# Substitutions in a minibinder for a TetR/AcrR family regulator

The starting design is a 73-residue helical minibinder that lays its second and third helices against a bacterial TetR/AcrR family transcriptional regulator.

Target: MEDMKMPRREREKLRQRKEMLAAALGLFSEKGYHNVSMQEIAQKAEFAIGTLYKFFKNKEDLYKALMLEQADRFHDKLTKAIKEPDDEIEKLRNYARAKGELFRANVSMIRLYFAETRGASFNVMAGLDSEIRERYSRFLQTLASVFERGIRRKRFKKIADPYYLAIALDSLTNAFLFLWVEAPERHPYPEDPETILDILFKGLVEP

Starting design: MTAEERYQETYEEARERLEELAGSDDGPFFEYAYEEFLYNFSFVEDDGDDPVEAVRLFIAILEAFLEKAKQKN

Co-folded model of the target and the binder:
């Protein structure tokens, strides 16, 4: 485990950084990016403001770090879920289940991410958008490798480029989950998100 | 026709085709799925912000996914 090889001082800095980012996530999610100050974040995290500035140059730097940390955490969990089963069909089902679990556990962060990276604040985070795109591209390559391998092993029909299949699947599952998050009364959360995947996979899976 | 007009025409065509294929009239689902696809598509193509091609590719993939489900019955 990497922590066992890290000096105690560095482990403490990582813990403090996580605490600062967690406090910031709570405030940004409640009030929106523009209505939160570095002083508020320091107070909520219970650090002197000078200590906060040792970790982050300004609010924008802190927000970028937060978004990148959350993106890495999400993609790591989805990648782990994809890699755990051996069968290509089960990899995609485990991906969909894990994504649903992540959405349910992180509704506030999901809403913040889409409001600030895909909504009206898009241009304010241009540099962040590039780094998020790089991480997401790597994740999509992982998902595409499942389709590529399934096609090569004749588990899946080659109905489109594996990378476009991954984009389509990721986009459809996101839309379903966002619809539930936005309008739960009209679009109740399904107990088994894999139900949609079963319908979609009938056109893909070799008999 | 202008780029904006071409985009709007293709968008409406995709909406109609999704409704035909899925038997769904839930416009918010299509809007979310399309916007997600367009956003994610831009990660693959550095200059791939051609919304007409993105819409057409999305429709083609949806048709392939859904055709088997209809043949089940």
């Amino acid at each position: 485990m990497e922590d066992m090889k890290m000096p105690r001082r560095e482990r403490e800095k990582l813990r403090q950084r996580k605490e600062m980012l967690a406090a910031a996530l709570g405030l940004f999610s409640e009030k929106g990016y523009h209505n939160v100050s570095m002083q508020e974040i320091a107070q909520k995290a219970e650090f002197a403001i000078g200590t906060l500035y040792k970790f982050f140059k300004n609010k924008e730097d802190l927000y970028k770090a937060l978004m990148l940390e959350q993106a890495d955490r999400f993609h790591d969990k989805l990648t782990k879920a994809i890699k755990e089963p051996d069968d290509e069909i089960e990899k995609l089902r485990n991906y969909a289940r894990a994504k649903g679990e992540l959405f349910r556990a992180n509704v506030s962060m999901i809403r913040l991410y889409f409001a600030e990276t895909r909504g009206a604040s898009f241009n304010v985070m241009a540099g962040l958008d590039s780094e998020i795109r790089e991480r997401y591209s790597r994740f999509l390559q992982t998902l595409a490798s499942v389709f590529e391998r399934g096609i090569r092993r004749k588990r899946f029909k080659k109905i489109a480029d594996p990378y476009y299949l991954a984009i389509a699947l990721d986009s459809l599952t996101n839309a379903f989950l966002f619809l539930w998050v936005e309008a739960p009364e009209r679009h109740p959360y399904p107990e088994d998100p894999e139900t949609i995947l079963d319908i979609l996979f009938k056109g893909l899976v070799e008999p | 026709m202008t780029a904006e007009e071409r985009y709007q025409e293709t968008y409406e065509e995709a909406r109609e085709r999704l409704e035909e294929l899925a038997g769904s009239d839930d416009g918010p689902f299509f809007e979310y799925a399309y916007e997600e696809f367009l956003y994610n598509f831009s990660f693959v193509e550095d200059d791939g912000d051609d919304p007409v091609e993105a819409v057409r590719l999305f429709i083609a993939i949806l048709e392939a996914f859904l055709e088997k489900a209809k043949q089940k019955n």

All structures and binding effects described here come from computer prediction, not from laboratory measurement.

Residues numbered above 100 belong to the target, and the rest to the binder. On binder helix 2, Phe29 covers a hydrophobic patch of Leu172, Ala175, Phe176 and Leu179, while Phe37 lies against Ile167 and Ala168. Glu36 forms a salt bridge with Arg118, and Asn40 hydrogen-bonds to Ser171. Helix 3 adds Leu57 against Tyr164 and Phe58 against Leu172.

Each mutant is made from, and compared with, the best design so far: the incumbent.

## Asp26Ile, Phe37Leu and Asn40Tyr

Are these substitutions predicted to let the binder engage the target more strongly?

Result: No, less strongly, and the starting design stays. The mutant has no reliable pose, so its contacts cannot be read. Asp26 had no stable contact, whereas Phe37 and Asn40 both sat at the interface beside Ser171. Changing those two may be costly, but the three effects cannot be separated.

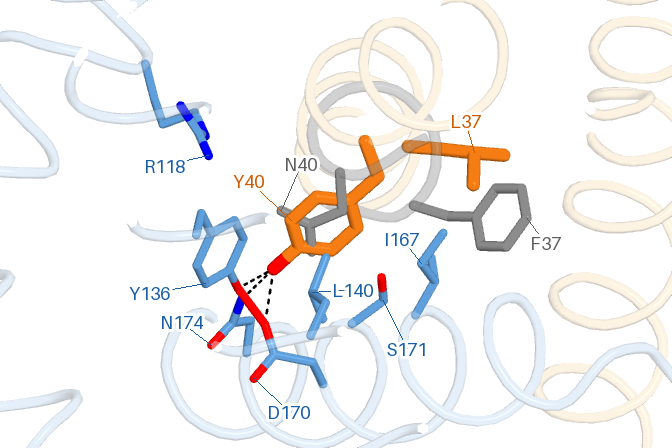
Asn40Tyr and Phe37Leu near Tyr136, Ile167 and Ser171, with old side chains gray, new ones orange and target residues blue. Dashes in these pictures mark polar contacts in a single prediction; a bond that most other predictions lack is treated as absent in the text.

## Tyr32Arg and Ala60His

In which direction do these substitutions push predicted binding?

Result: Upward, and both are carried forward. Tyr32 touched Ala175 and Leu179 and hydrogen-bonded to Glu182. Arginine keeps those hydrophobic contacts, adds Phe114 and Phe178, and forms a salt bridge with Glu182, although it nears the like-charged Arg118. His60 hydrogen-bonds to the Ile159 backbone, where alanine had no lasting contact. Either substitution could account for the gain.

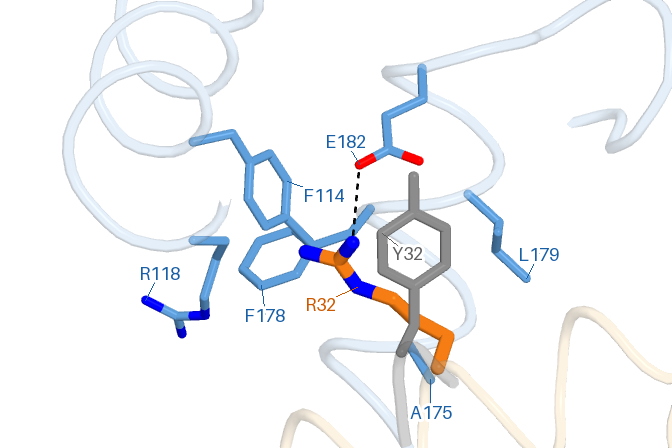
Tyr32Arg among Phe114, Arg118, Phe178 and Glu182.

## Asn40Ala

Is Asn40Ala expected to make this binder stickier to the target?

Result: No, less sticky, so it is dropped. In the incumbent, Asn40 hydrogen-bonds to Tyr136 and Ser171. Alanine touches Tyr136 and Ile167 but cannot supply those bonds, and the pose shifts. The amide probably helps hold helix 2 in place.

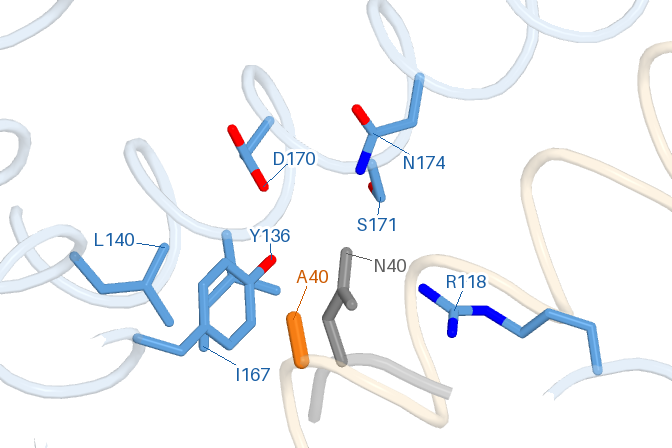
Asn40Ala beside Tyr136, Ile167 and Ser171.

## Arg32Glu and Ala64Ile

Will this pair let the modelled binder engage the target more strongly?

Result: No, less strongly, and neither is kept. Glu32 still touches Ala175 and Leu179 but gives up Phe114, Phe178 and the salt bridge to Glu182, whose charge it now shares. Position 64 trades Ile159 for Ile199. The charge reversal is a plausible cause, though it is not tested alone.

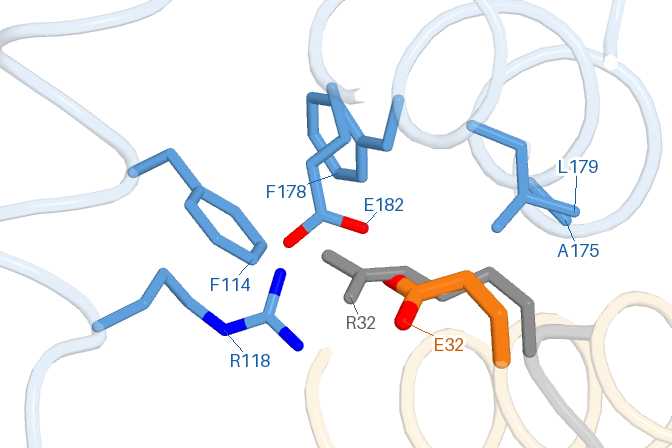
Arg32Glu near Ala175, Leu179 and Glu182.

## Asn40His

Which way does Asn40His move computed binding?

Result: Downward, so asparagine stays. Histidine keeps the hydrogen bond to Tyr136, adds bonds to Asp170 and Asn174, and touches Ile167, but it loses Ser171. Alanine also lost that bond, which suggests that the particular partner matters more than extra hydrogen bonds.

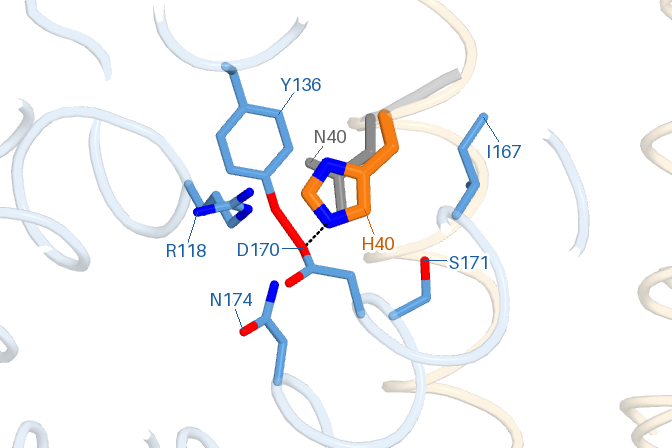
Asn40His among Tyr136, Asp170, Ser171 and Asn174.

## Phe29Ala

Does Phe29Ala make the binder stickier in the prediction?

Result: No, far less sticky, and it is discarded. No dependable pose emerges. A methyl group cannot cover Leu172, Ala175, Phe176 and Leu179 as the ring does, so Phe29 is probably a hydrophobic anchor.

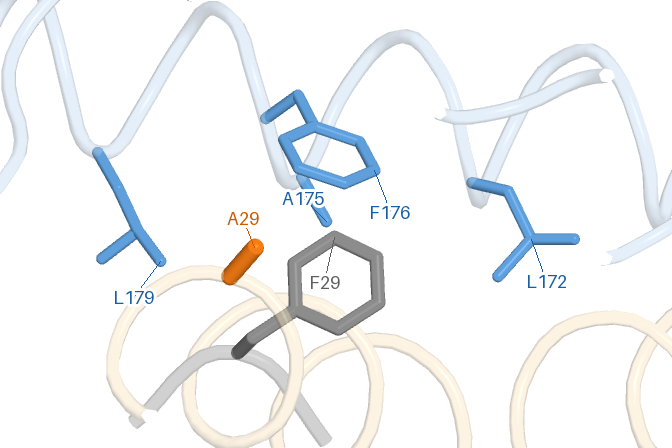
Phe29Ala laid onto the earlier design's pose, facing Leu172, Ala175, Phe176 and Leu179.

## Phe65Leu

Is Phe65Leu predicted to let the binder engage the target more strongly?

Result: No, about as strongly, and the incumbent stands. On helix 3, Phe65 touches Ile159, Leu165, Leu172 and Leu200, with a backbone hydrogen bond to Gly203. Leucine loses that bond but keeps Ile159 and Leu200 and rests against Gly203 and Leu204. A sizeable hydrophobic side chain seems sufficient, aromatic or not.

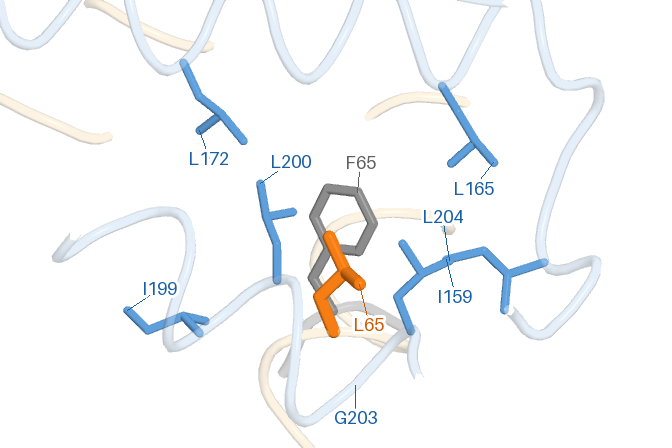
Phe65Leu near Ile159, Leu172, Leu200 and Leu204.

## Glu36Asp

In which direction does Glu36Asp push predicted binding?

Result: Downward, so glutamate stays. Aspartate retains the hydrogen bond to Asn174 but loses the Arg118 salt bridge and the packing against Ser171, Asn174 and Phe178. With the same charge and one methylene fewer, it apparently lacks the reach.

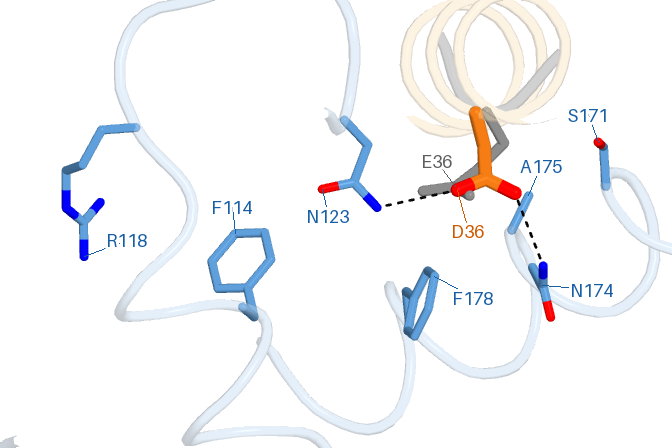
Glu36Asp near Arg118, Asn174 and Phe178.

## Ala3Ile, Ala33Leu and Tyr39Phe

Are these substitutions expected to make the binder stickier?

Result: Yes, stickier, and all three enter the incumbent. Ala33 only grazes Ser171, Leu172 and Ala175, whereas leucine settles against them. Phe39 keeps tyrosine's contact with Arg118 and adds Thr117. Position 3, on helix 1, has no stable target contact either way. Elsewhere, Asn40 gains a hydrogen bond to Arg118. Filling the space at 33 may help, but no substitution is isolated.

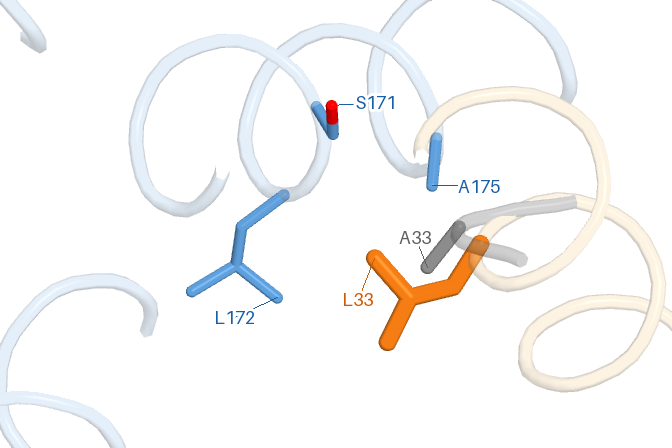
Ala33Leu against Ser171, Leu172 and Ala175.

## Val44Pro and Phe65Leu

Will this pair let the modelled binder engage the target more strongly?

Result: No, far less strongly, and both are dropped. Val44 nestles among Tyr136, Ser137, Leu140 and Tyr163, while proline holds no lasting contact. Leu65 keeps Ile199 but loses Leu172. Phe65Leu was neutral in an earlier incumbent, so suspicion falls on proline, which can disrupt a helix, though it is not tested alone.

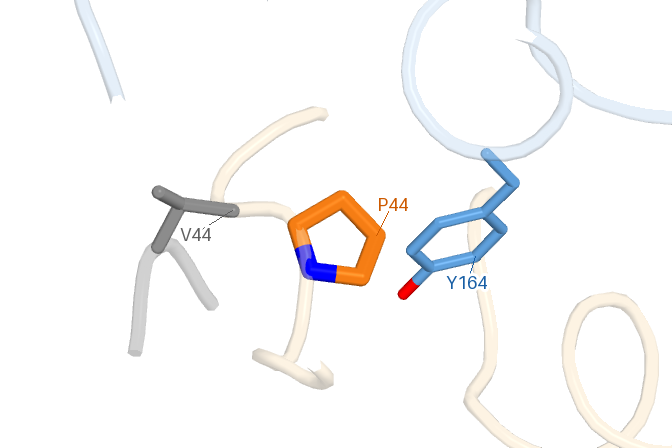
Val44Pro with the target's Tyr164, the old binder laid onto the new pose.

## Phe37Thr

Which way does Phe37Thr move computed binding?

Result: Sharply downward, so phenylalanine stays. The ring covers Ile167, Ala168 and Ser171, whereas threonine only brushes Ser171. A small polar side chain probably leaves this largely hydrophobic surface underfilled.

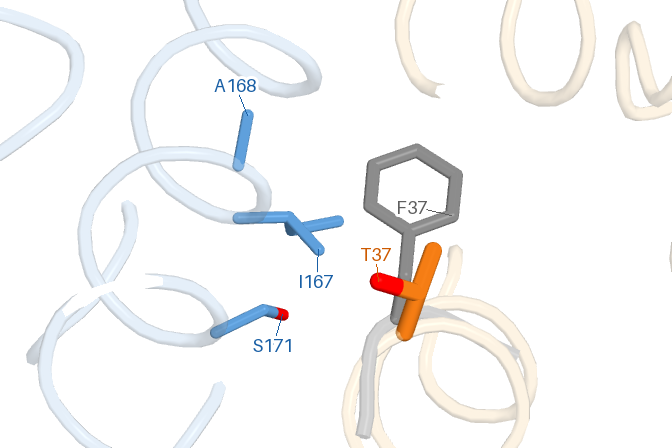
Phe37Thr facing Ile167, Ala168 and Ser171.

## Phe65Thr

Does Phe65Thr make the binder stickier in the prediction?

Result: No, much less sticky, and it is set aside. Phe65 rests on Leu172 and Ile199, but threonine scarcely reaches Ile199. A new salt bridge from Lys68 to Asp198 does not compensate. Given the earlier tolerance of leucine, this position appears to need hydrophobic bulk.

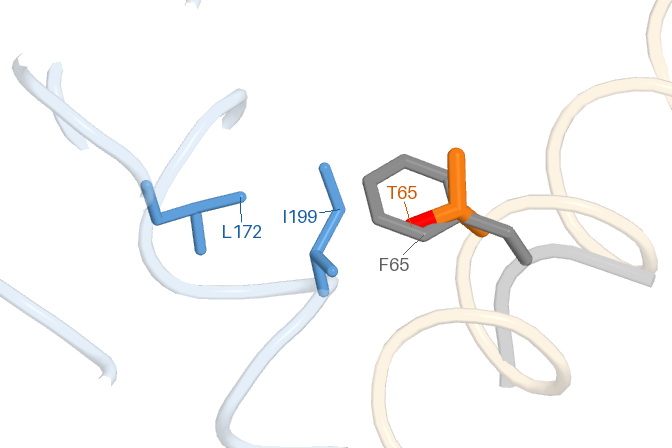
Phe65Thr near Leu172 and Ile199.

## Arg32Ala

Is Arg32Ala predicted to let the binder engage the target more strongly?

Result: No, about as strongly, and arginine is retained. In this incumbent, Arg32 touches Ala175 and Phe178 and no longer shows the Glu182 salt bridge. Alanine keeps only Ala175. The long charged side chain seems dispensable here, which cautions against crediting it for the earlier gain.

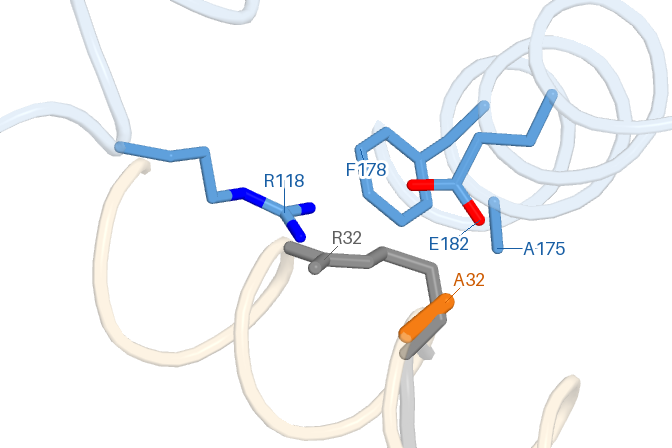
Arg32Ala near Ala175, Phe178 and Glu182.

## Ala64Pro

In which direction does Ala64Pro push predicted binding?

Result: Upward, and this mutant becomes the incumbent. Ala64 just skims Ile199, while proline lies against Lys202. Phe29 and Ile61 gain contact with Ile199, although Phe65 loses Leu172. Proline often bends a helix and may reseat helix 3 favorably, but the contacts alone do not settle the cause.

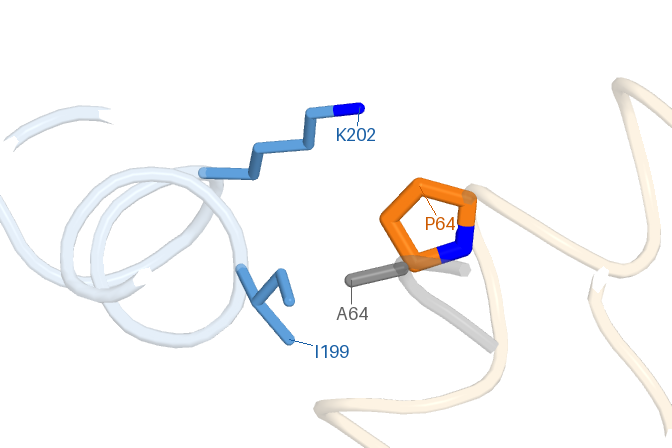
Ala64Pro beside Ile199 and Lys202.

## Glu36Tyr, Phe37Tyr and Phe41Tyr

Are these tyrosines expected to make the binder stickier?

Result: No, far less sticky, and none is kept. Tyr36 touches Ala175 and Phe178 but forfeits the Arg118 salt bridge and the Asn174 hydrogen bond. Tyr37 keeps Ile167, Ala168 and Ser171, and Tyr41 keeps Tyr164. Losing glutamate is a likely cause, consistent with Glu36Asp, though the added hydroxyls at 37 and 41 could contribute.

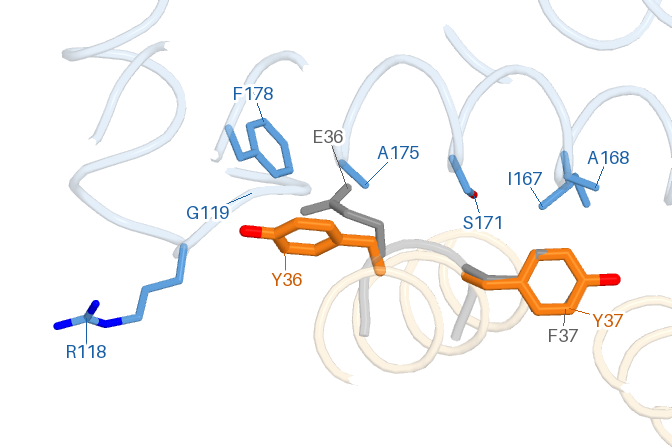
Glu36Tyr and Phe37Tyr near Arg118, Ile167, Ser171 and Phe178.

## Val44Leu and Glu53Gln

Will this pair let the modelled binder engage the target more strongly?

Result: No, less strongly, so the incumbent holds. Leu44 keeps Tyr136, Ser137 and Leu140 but exchanges Tyr163 for Ile167. Gln53 preserves glutamate's hydrogen bond to the Asp161 backbone and its contact with Tyr164. Elsewhere, Glu36 loses its bond to Asn174 and Phe37 loses Ile167. The larger leucine may displace helix 2, but the two effects are not separated.

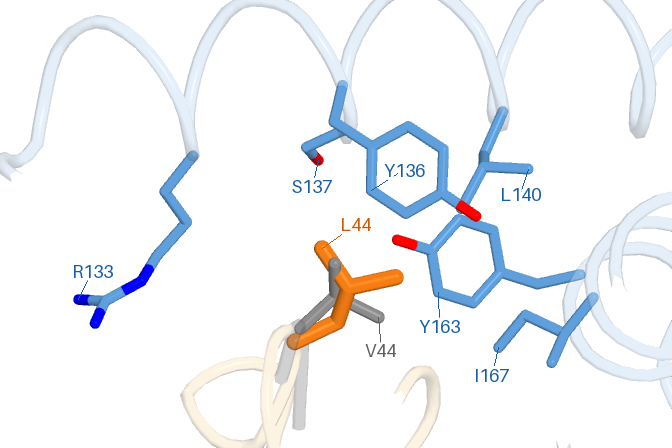
Val44Leu among Tyr136, Leu140, Tyr163 and Ile167.

## What this target wants from a binder

The best design carries Ala3Ile, Tyr32Arg, Ala33Leu, Tyr39Phe, Ala60His and Ala64Pro. It is predicted to bind far better than the start, with a confidently modelled interface.

Final design: MTIEERYQETYEEARERLEELAGSDDGPFFERLYEEFLFNFSFVEDDGDDPVEAVRLFIHILEPFLEKAKQKN

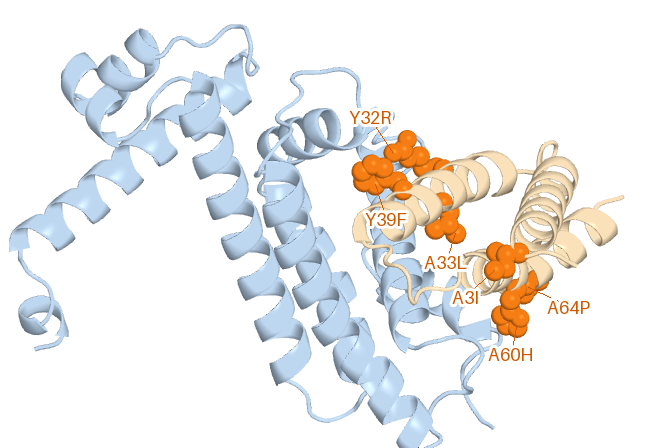
The final complex, with the target pale blue, the binder pale orange and side chains that differ from the start as orange spheres.

The predictions favor large hydrophobic side chains at three binder positions: Phe29 on the Leu172–Leu179 patch, Phe37 over Ile167 and Ala168, and Phe65 near Ile199, where leucine also served in an earlier design. Between the helix 2 rings and Tyr136, polar geometry appears to count. Glu36 supplies an acid long enough to reach Arg118, and Asn40 supplies an amide that bonds to Tyr136 and Ser171.

Proline at 64 is favored in its own right. Leu33, Phe39 and His60 are supported only as parts of combinations, as is keeping compact valine at 44. Position 32 tolerates alanine.

The predictions argue against small side chains at 29, 37 and 65, a shorter acid at 36, and alanine or histidine at 40. Less certainly, they disfavor glutamate at 32, tyrosine at 36, and proline or leucine at 44.